Engineer: The target is a YdcF family protein from Mycobacteriaceae.

Target sequence: MAIDKIDQLRPADAILILGGRGHDRYSVGLELALEGWAPNLDVSNPHDAEVAWGENYCTAPPANLRMFCFVPDPGTTRGEGRELRRLARQYGWRTVIVVTFRPHISRSRFILEQCFDGDLVMVDSPANLSLKDWTFEYLYQTAGYLRTLVEPEC

Starting minibinder: DIYVYGVEPLKVKIKFGNRTIEIPVLYFRYRNGRTRTWALFNFRGKSYALKIKSKSKEEAKKKSKEEVKEVVKKLL

This is the structural model for those sequences.
């Protein structure tokens, strides 16, 4: 099983939870925020987050968290990158922790780097996939990554 | 390394005199078997997050009740 490179966790200006399959990424992102790794929590696809958390924290953020909940436009990692760019420019963010599942790490990093010129700290979330499902996801992400190389703009 | 395996949202009822509130208590499980518990509540327009030391869901509920009561008491 191939393992994408993840970064060593460090304090950041914001945590961005990328939308997608599974609820575990929302758990990882919220825990990082509660532990104080960043004061800002960016949440892609807030409906999925509400299901995962059992609460609508987008309207009533816990603790001193500042929440930015959004539906990406387009509904892709590029759309999430565009929102990250907007927020980062508005608030002066230089370091952002990004949570997604392991096979998406390389593609997500490349796409987000087209939109955000600061430091990205990539963190994986767990996935319970069979070998067959894992192989499919890895091939799917590799194909998407190659397509992204052809269309490199934010 | 943070390897959160999952979160279980619990609802905990807390009684203050003749009033009862229900708050979320988030029970995080890690791949290495560790756990973390957060009691999250609003009081008088401010949001609070209390990290609760616990080793089980039942302990998480019990200690969350105790610690939230103590915090609210100090805020009155």
């Amino acid at each position: 099983m191939a393992i994408d490179k993840i970064d060593q966790l460090r304090p950041a200006d914001a945590i961005l939870i990328l939308g997608g399959r599974g609820h575990d990424r929302y758990s990882v992102g919220l825990e990082l925020a509660l532990e104080g790794w960043a004061p800002n929590l960016d949440v892609s696809n807030p409906h999925d987050a509400e299901v995962a958390w059992g609460e609508n924290y987008c309207t009533a953020p816990p603790a001193n968290l500042r929440m930015f909940c959004f539906v990406p436009d387009p509904g892709t990692t590029r759309g999430e990158g565009r929102e990250l760019r907007r927020l980062a420019r508005q608030y002066g963010w230089r370091t952002v922790i990004v949570v997604t599942f392991r096979p998406h790490i390389s593609r997500s990093r490349f796409i987000l780097e087209q939109c955000f010129d600061g430091d990205l700290v990539m963190v994986d979330s767990p996935a319970n996939l069979s070998l067959k499902d894992w192989t499919f996801e890895y091939l799917y992400q590799t194909a998407g990554y190659l397509r992204t190389l052809v269309e490199p703009e934010c | 390394d943070i390897y959160v395996y999952g979160v279980e949202p619990l609802k905990v009822k807390i009684k203050f005199g003749n009033r009862t509130i229900e708050i979320p208590v988030l029970y995080f499980r890690y791949r290495n078997g560790r756990t973390r518990t957060w009691a999250l509540f609003n009081f008088r327009g401010k949001s609070y997050a209390l990290k609760i030391k616990s080793k089980s869901k039942e302990e998480a509920k019990k200690k969350s009740k105790e610690e939230v009561k103590e915090v609210v008491k100090k805020l009155l």

Analyst: All structures and binding outcomes here are computed predictions that only experiments could confirm.

Engineer: What happens when the binder takes Y3W, F28R and A49Y together?

Analyst: By the model, this mutant is far less likely to bind. Originally, loop residue Tyr3 grazes target Ile6 and Asp124, while on the strands Phe28 rests against target Ser27 and Glu31, and Ala49 against target Leu34. The mutant has no reliable placement. Added bulk or charge could disturb the fit, but no single change can be blamed.

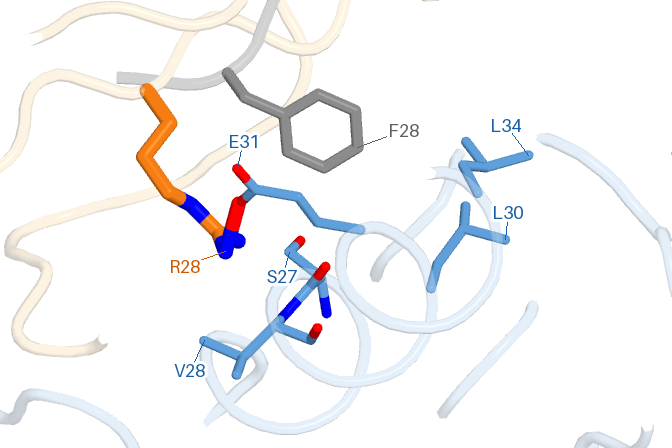
F28R is shown near target Ser27, Val28 and Glu31, with the old side chain gray, the new one orange and target residues blue. Here and below, any dashes link polar atoms that lie close in one sampled model; a bond that most other predictions lack is treated as absent in the text.

Engineer: And Y3N, R31L and L40I?

Analyst: Binding is predicted to be much less likely. Asn3 skims only target Asp124, and binder position 31 has no lasting contact either way. On the third strand, Leu40 meets target Tyr57, while Ile40 also reaches target Pro62. These small shifts don't explain the drop.

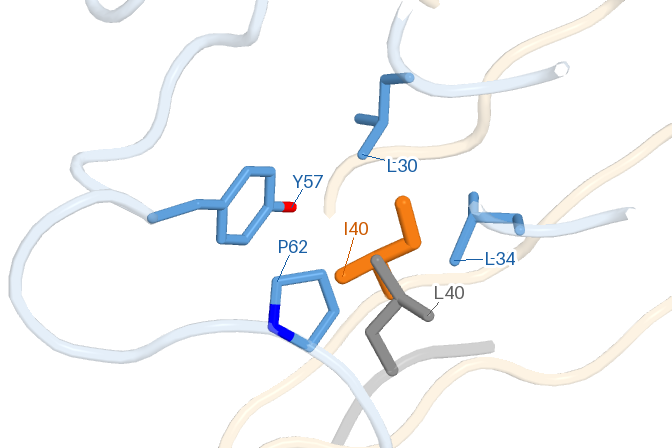
L40I is shown with target Leu30, Leu34, Tyr57 and Pro62.

Engineer: What about L40H alone?

Analyst: The model makes it far less likely to bind. Leu40's contact with target Tyr57 gives way to an uncertain binding position. A polar imidazole ring probably fits this hydrophobic patch less well than leucine.

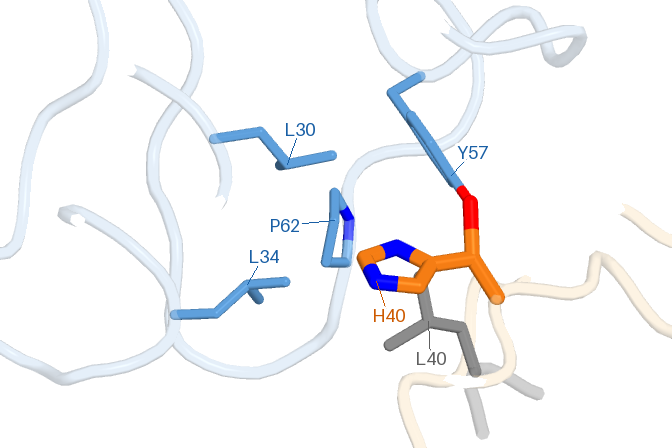
L40H appears beside target Leu30, Leu34, Tyr57 and Pro62.

Engineer: How do V7A, F28L and R31E fare?

Analyst: That mutant is less likely to bind, by the model. On the first strand, Val7 touches target Ser27, whereas Ala7 touches target Asp24. Leu28 keeps target Glu31 but trades Ser27 for Val28, and binder position 31 still has no steady partner. Binder Leu26 and Arg36 pick up target Leu30 and Glu31, respectively. The smaller side chains may cover the target helix less well, though their effects can't be separated from the charge reversal.

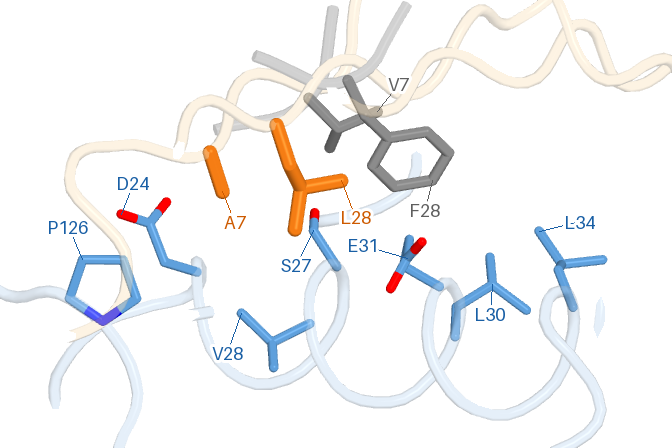
F28L and V7A are shown with target Asp24, Ser27, Val28 and Glu31.

Engineer: What does K69L do?

Analyst: Its predicted chance of binding is about the same. This position in the binder's helix makes no lasting target contact as lysine or leucine. The starting design remains the baseline.

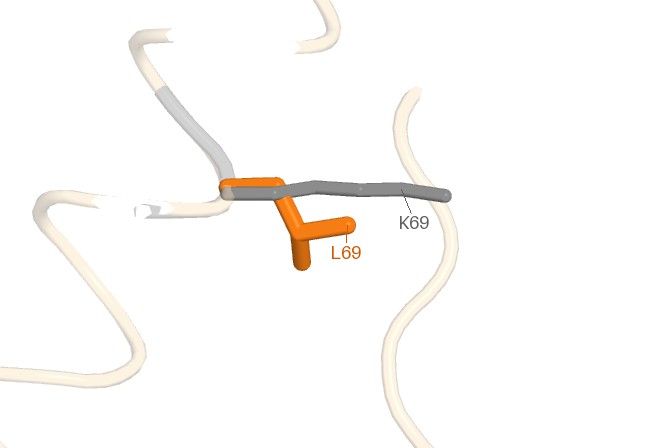
K69L is shown with the old binder overlaid on the new pose and no target residue near enough to draw.

Engineer: And T35S?

Analyst: This mutant is more likely to bind, by the model, and becomes the baseline. The change removes a methyl group from the third strand, but neither residue steadily touches the target, so contacts don't explain the gain.

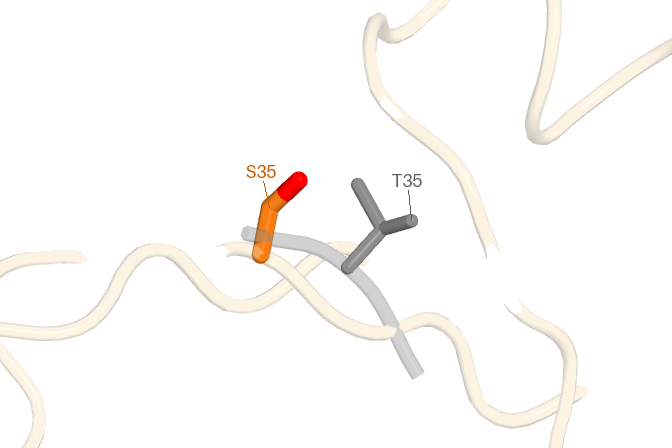
T35S is shown with no target residue near enough to draw.

Engineer: What comes of K11I?

Analyst: Binding becomes far less likely in the prediction. Neither side chain at this first-strand position holds a target contact. An effect on the binder's own fold is possible, but the cause is unclear.

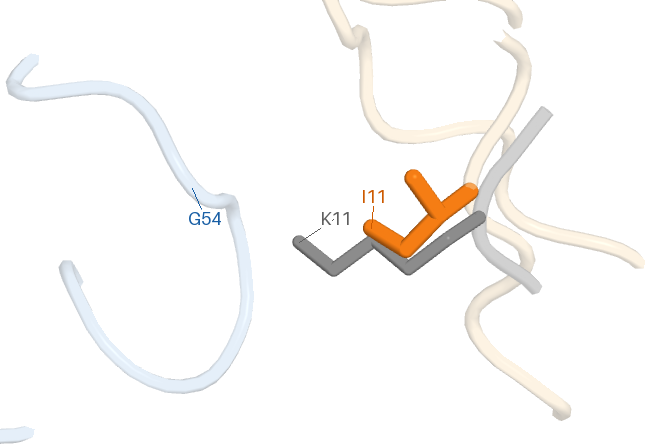
K11I is shown near target Gly54.

Engineer: How about Y5K, P24V and L40M?

Analyst: The model rates this combination less likely to bind. Lys5, like Tyr5, just brushes target Pro126. On the second strand, Pro24 contacts target Trp53 and Glu55, while Val24 keeps only Trp53. Met40 adds target Leu30 and Trp53 to Tyr57, but binder Leu26 loses target Ser27. Methionine's longer reach doesn't rescue the combination, and its own effect is unknown.

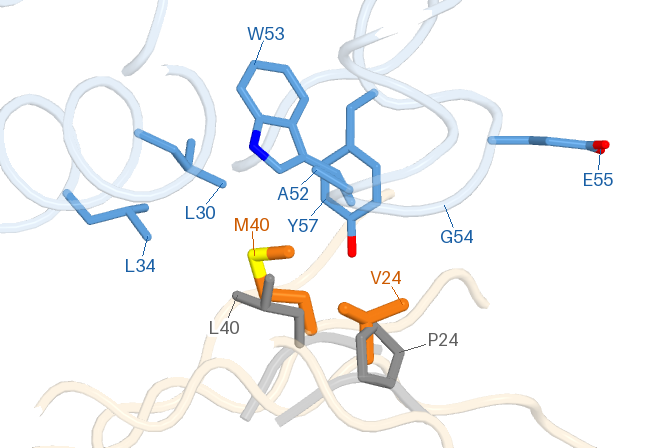
L40M and P24V are shown with target Leu30, Trp53, Glu55 and Tyr57.

Engineer: What about I2H, G6S and S47N?

Analyst: Together they make binding more likely, by the model, and all three join the baseline. Loop residue Ile2 has no steady partner, whereas His2 nestles against target Leu9, Glu31, Leu32 and Glu35 and hydrogen-bonds to Glu31. Ser6 grazes target Pro126 as glycine does.

On the fourth strand, Asn47 retains serine's contacts with target Tyr57 and Pro62 and its hydrogen bond to the target's Ala60 backbone, adding a backbone-to-backbone bond with target Ala63. Binder Trp38 gains a hydrogen bond to target Glu35, while binder Pro24 loosens from target Trp53. The new bonds plausibly help, but no change earns the credit alone.

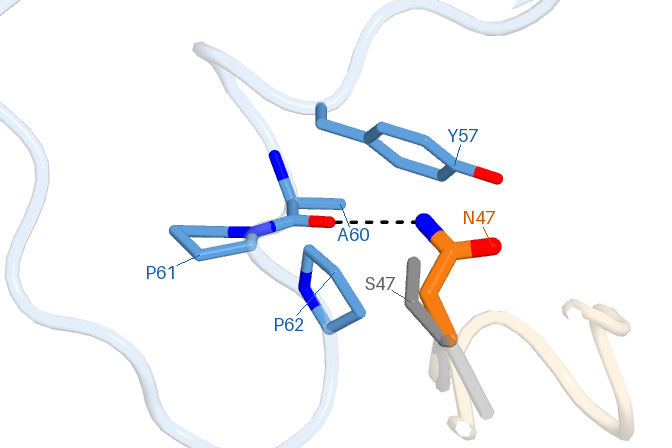
S47N is shown with target Tyr57, Ala60, Pro61 and Pro62.

Engineer: What does V7S do?

Analyst: It leaves the binder much less likely to bind, by the model. In this baseline Val7 lies against target Asp24 and Ser27, while serine offers only a hydrogen bond to Asp24. Binder His2 also stops packing against target Glu31 and Glu35, and binder Tyr3 leaves target Ile6. One polar bond apparently cannot replace valine's snug fit.

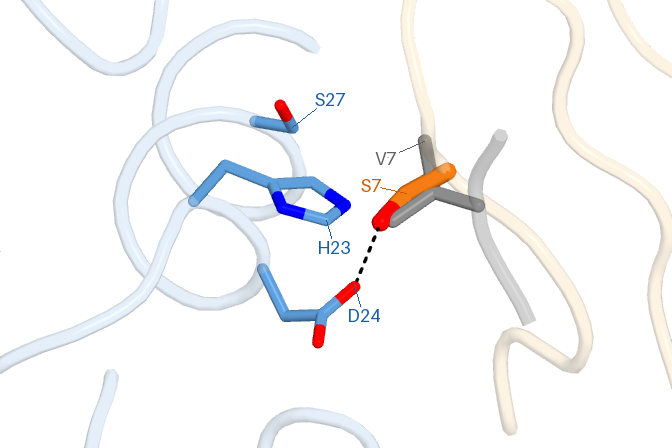
V7S appears beside target His23, Asp24 and Ser27.

Engineer: And F28N?

Analyst: The predicted likelihood of binding falls sharply. Phe28 spans target Ser27 and Glu31, whereas asparagine holds only Glu31, adding a hydrogen bond. Binder His2 loses target Glu31 and Leu32, though binder Val7 gains target Pro126 and binder Leu26 gains target Leu30. The broad aromatic ring seems to cover this helix better than a small amide.

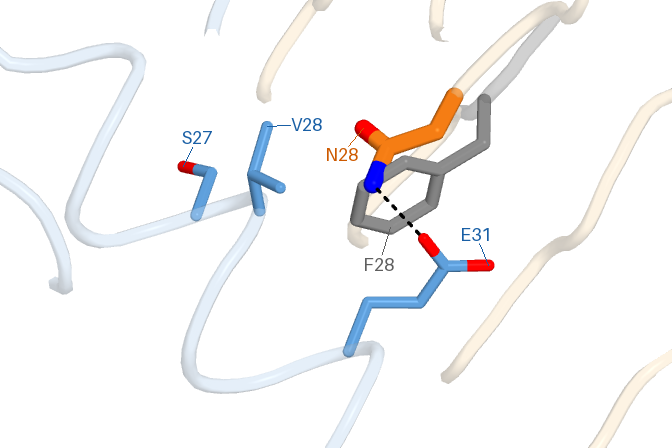
F28N is shown with target Ser27, Val28 and Glu31.

Engineer: How does A49I fare?

Analyst: By the model, it is far less likely to bind. Ala49 sits against target Leu34, but with isoleucine no dependable complex emerges. The gap there may have room for little more than a methyl group.

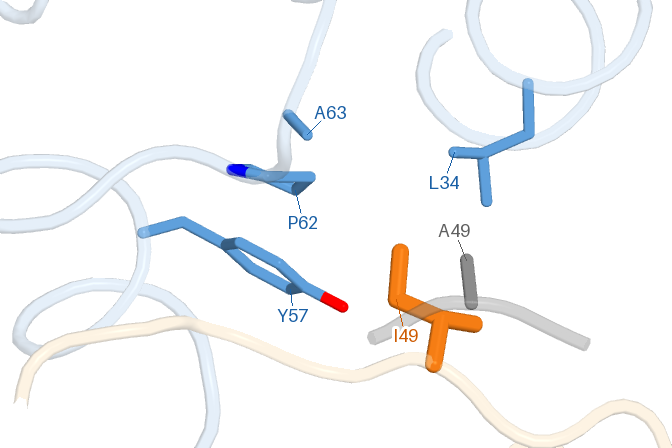
A49I is shown with target Leu34, Tyr57, Pro62 and Ala63.

Engineer: What about V4D?

Analyst: The model finds binding much less likely. Loop residue Val4 touches target Val28 and Pro126, and aspartate holds neither, probably because a carboxylate favors water over these nonpolar groups. Binder Tyr5 takes up target Val28, but binder Pro9 loses target His23 and binder His2 no longer packs against target Glu31. A like-charge approach between binder Arg31 and target Arg102 also disappears.

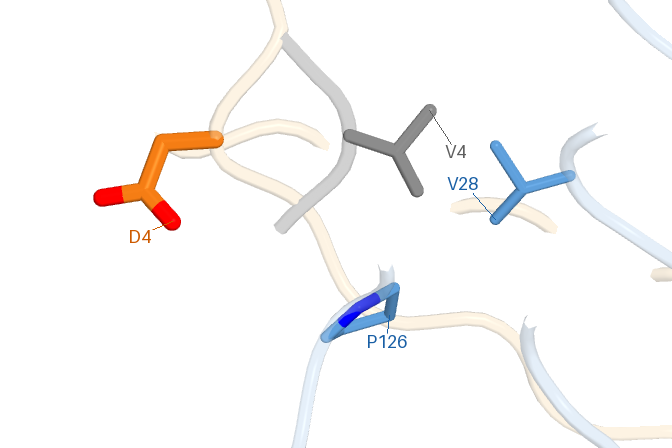
V4D appears beside target Val28 and Pro126.

Engineer: And N47Y?

Analyst: This mutant is far less likely to bind, according to the model. Tyrosine touches target Glu55, Tyr57, Ala60 and Pro62 and hydrogen-bonds to Glu55, but the bonds to the Ala60 and Ala63 backbone are gone. Binder His2 also packs less against target Glu31 and Glu35. The bulky ring may keep the strand from lying close to the target's loop.

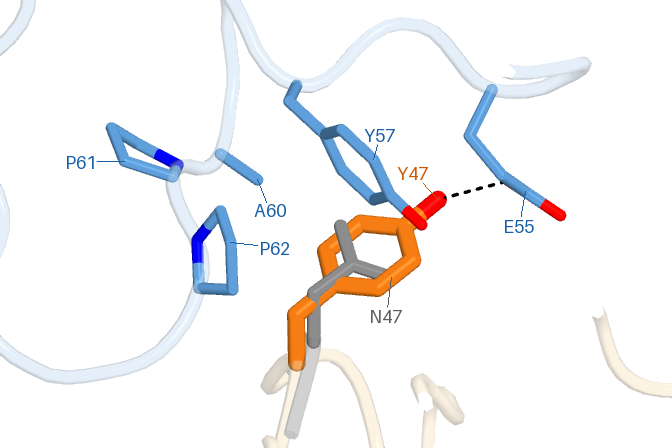
N47Y is shown with target Glu55, Tyr57, Ala60 and Pro62.

Engineer: What happens with P24L?

Analyst: Binding is more likely, by the model, so this mutant becomes the baseline. Pro24 now only skims target Trp53, Glu55 and Tyr57, whereas leucine settles against Trp53. Its longer hydrophobic side chain probably reaches the indole better. The gain comes even though binder His2 stops packing against target Glu31 and Glu35, so those contacts look dispensable.

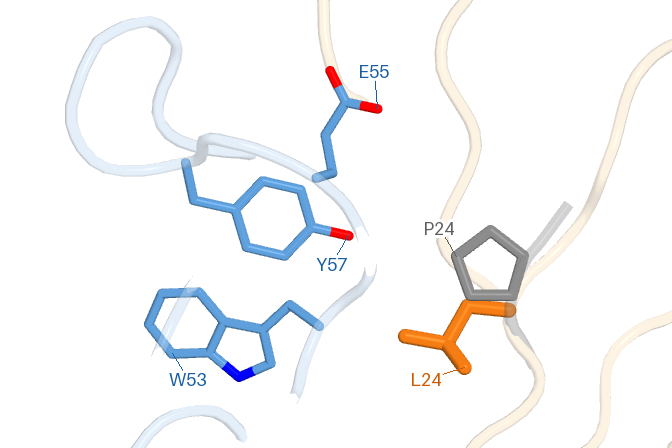
P24L is shown with target Trp53, Glu55 and Tyr57.

Engineer: And A49L?

Analyst: The model makes this one far less likely to bind. Alanine's contact with target Leu34 again gives way to an unresolved placement. As with isoleucine, crowding is the likely reason.

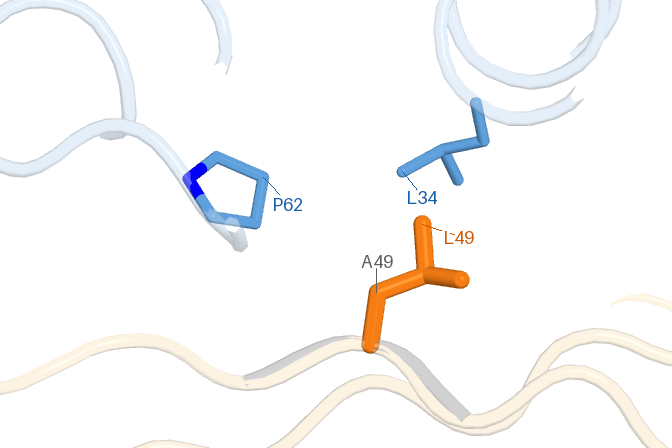
A49L is shown near target Leu34 and Pro62, with the mutant overlaid on the earlier design's pose.

Engineer: Which design comes out best?

Analyst: The one carrying I2H, G6S, P24L, T35S and S47N. By the model, it is far more likely to bind than the start, and its interface is confidently predicted.

Final sequence: DHYVYSVEPLKVKIKFGNRTIEILVLYFRYRNGRSRTWALFNFRGKNYALKIKSKSKEEAKKKSKEEVKEVVKKLL

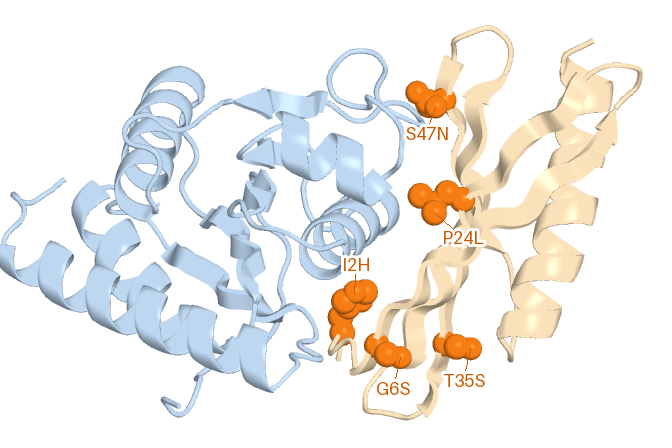
The final complex shows the target in pale blue and the binder in pale orange, with changed side chains as orange spheres.

Engineer: What does this target want from a binder?

Analyst: The predictions favor nonpolar cover along the target helix from Asp24 to Leu34, supplied by binder Val4, Val7, aromatic Phe28, Trp38 and tiny Ala49. Binder Leu24 meets target Trp53, and binder Leu40 meets target Leu30, Tyr57 and Pro62.

Polar groups fit where they have partners. Binder His2 and Tyr30 hydrogen-bond to target Glu31, binder Arg36 and Lys51 form salt bridges with target Glu35, and compact binder Asn47 bonds to the target's loop backbone. Of these, only position 47 is tested alone.

The predictions disfavor the polar replacements tried at binder positions 4, 7, 28 and 40, and extra bulk at 47 or 49, even when a new hydrogen bond forms. They also favor Lys11 over isoleucine and Ser35 over threonine, so binder positions without steady target contacts still deserve care.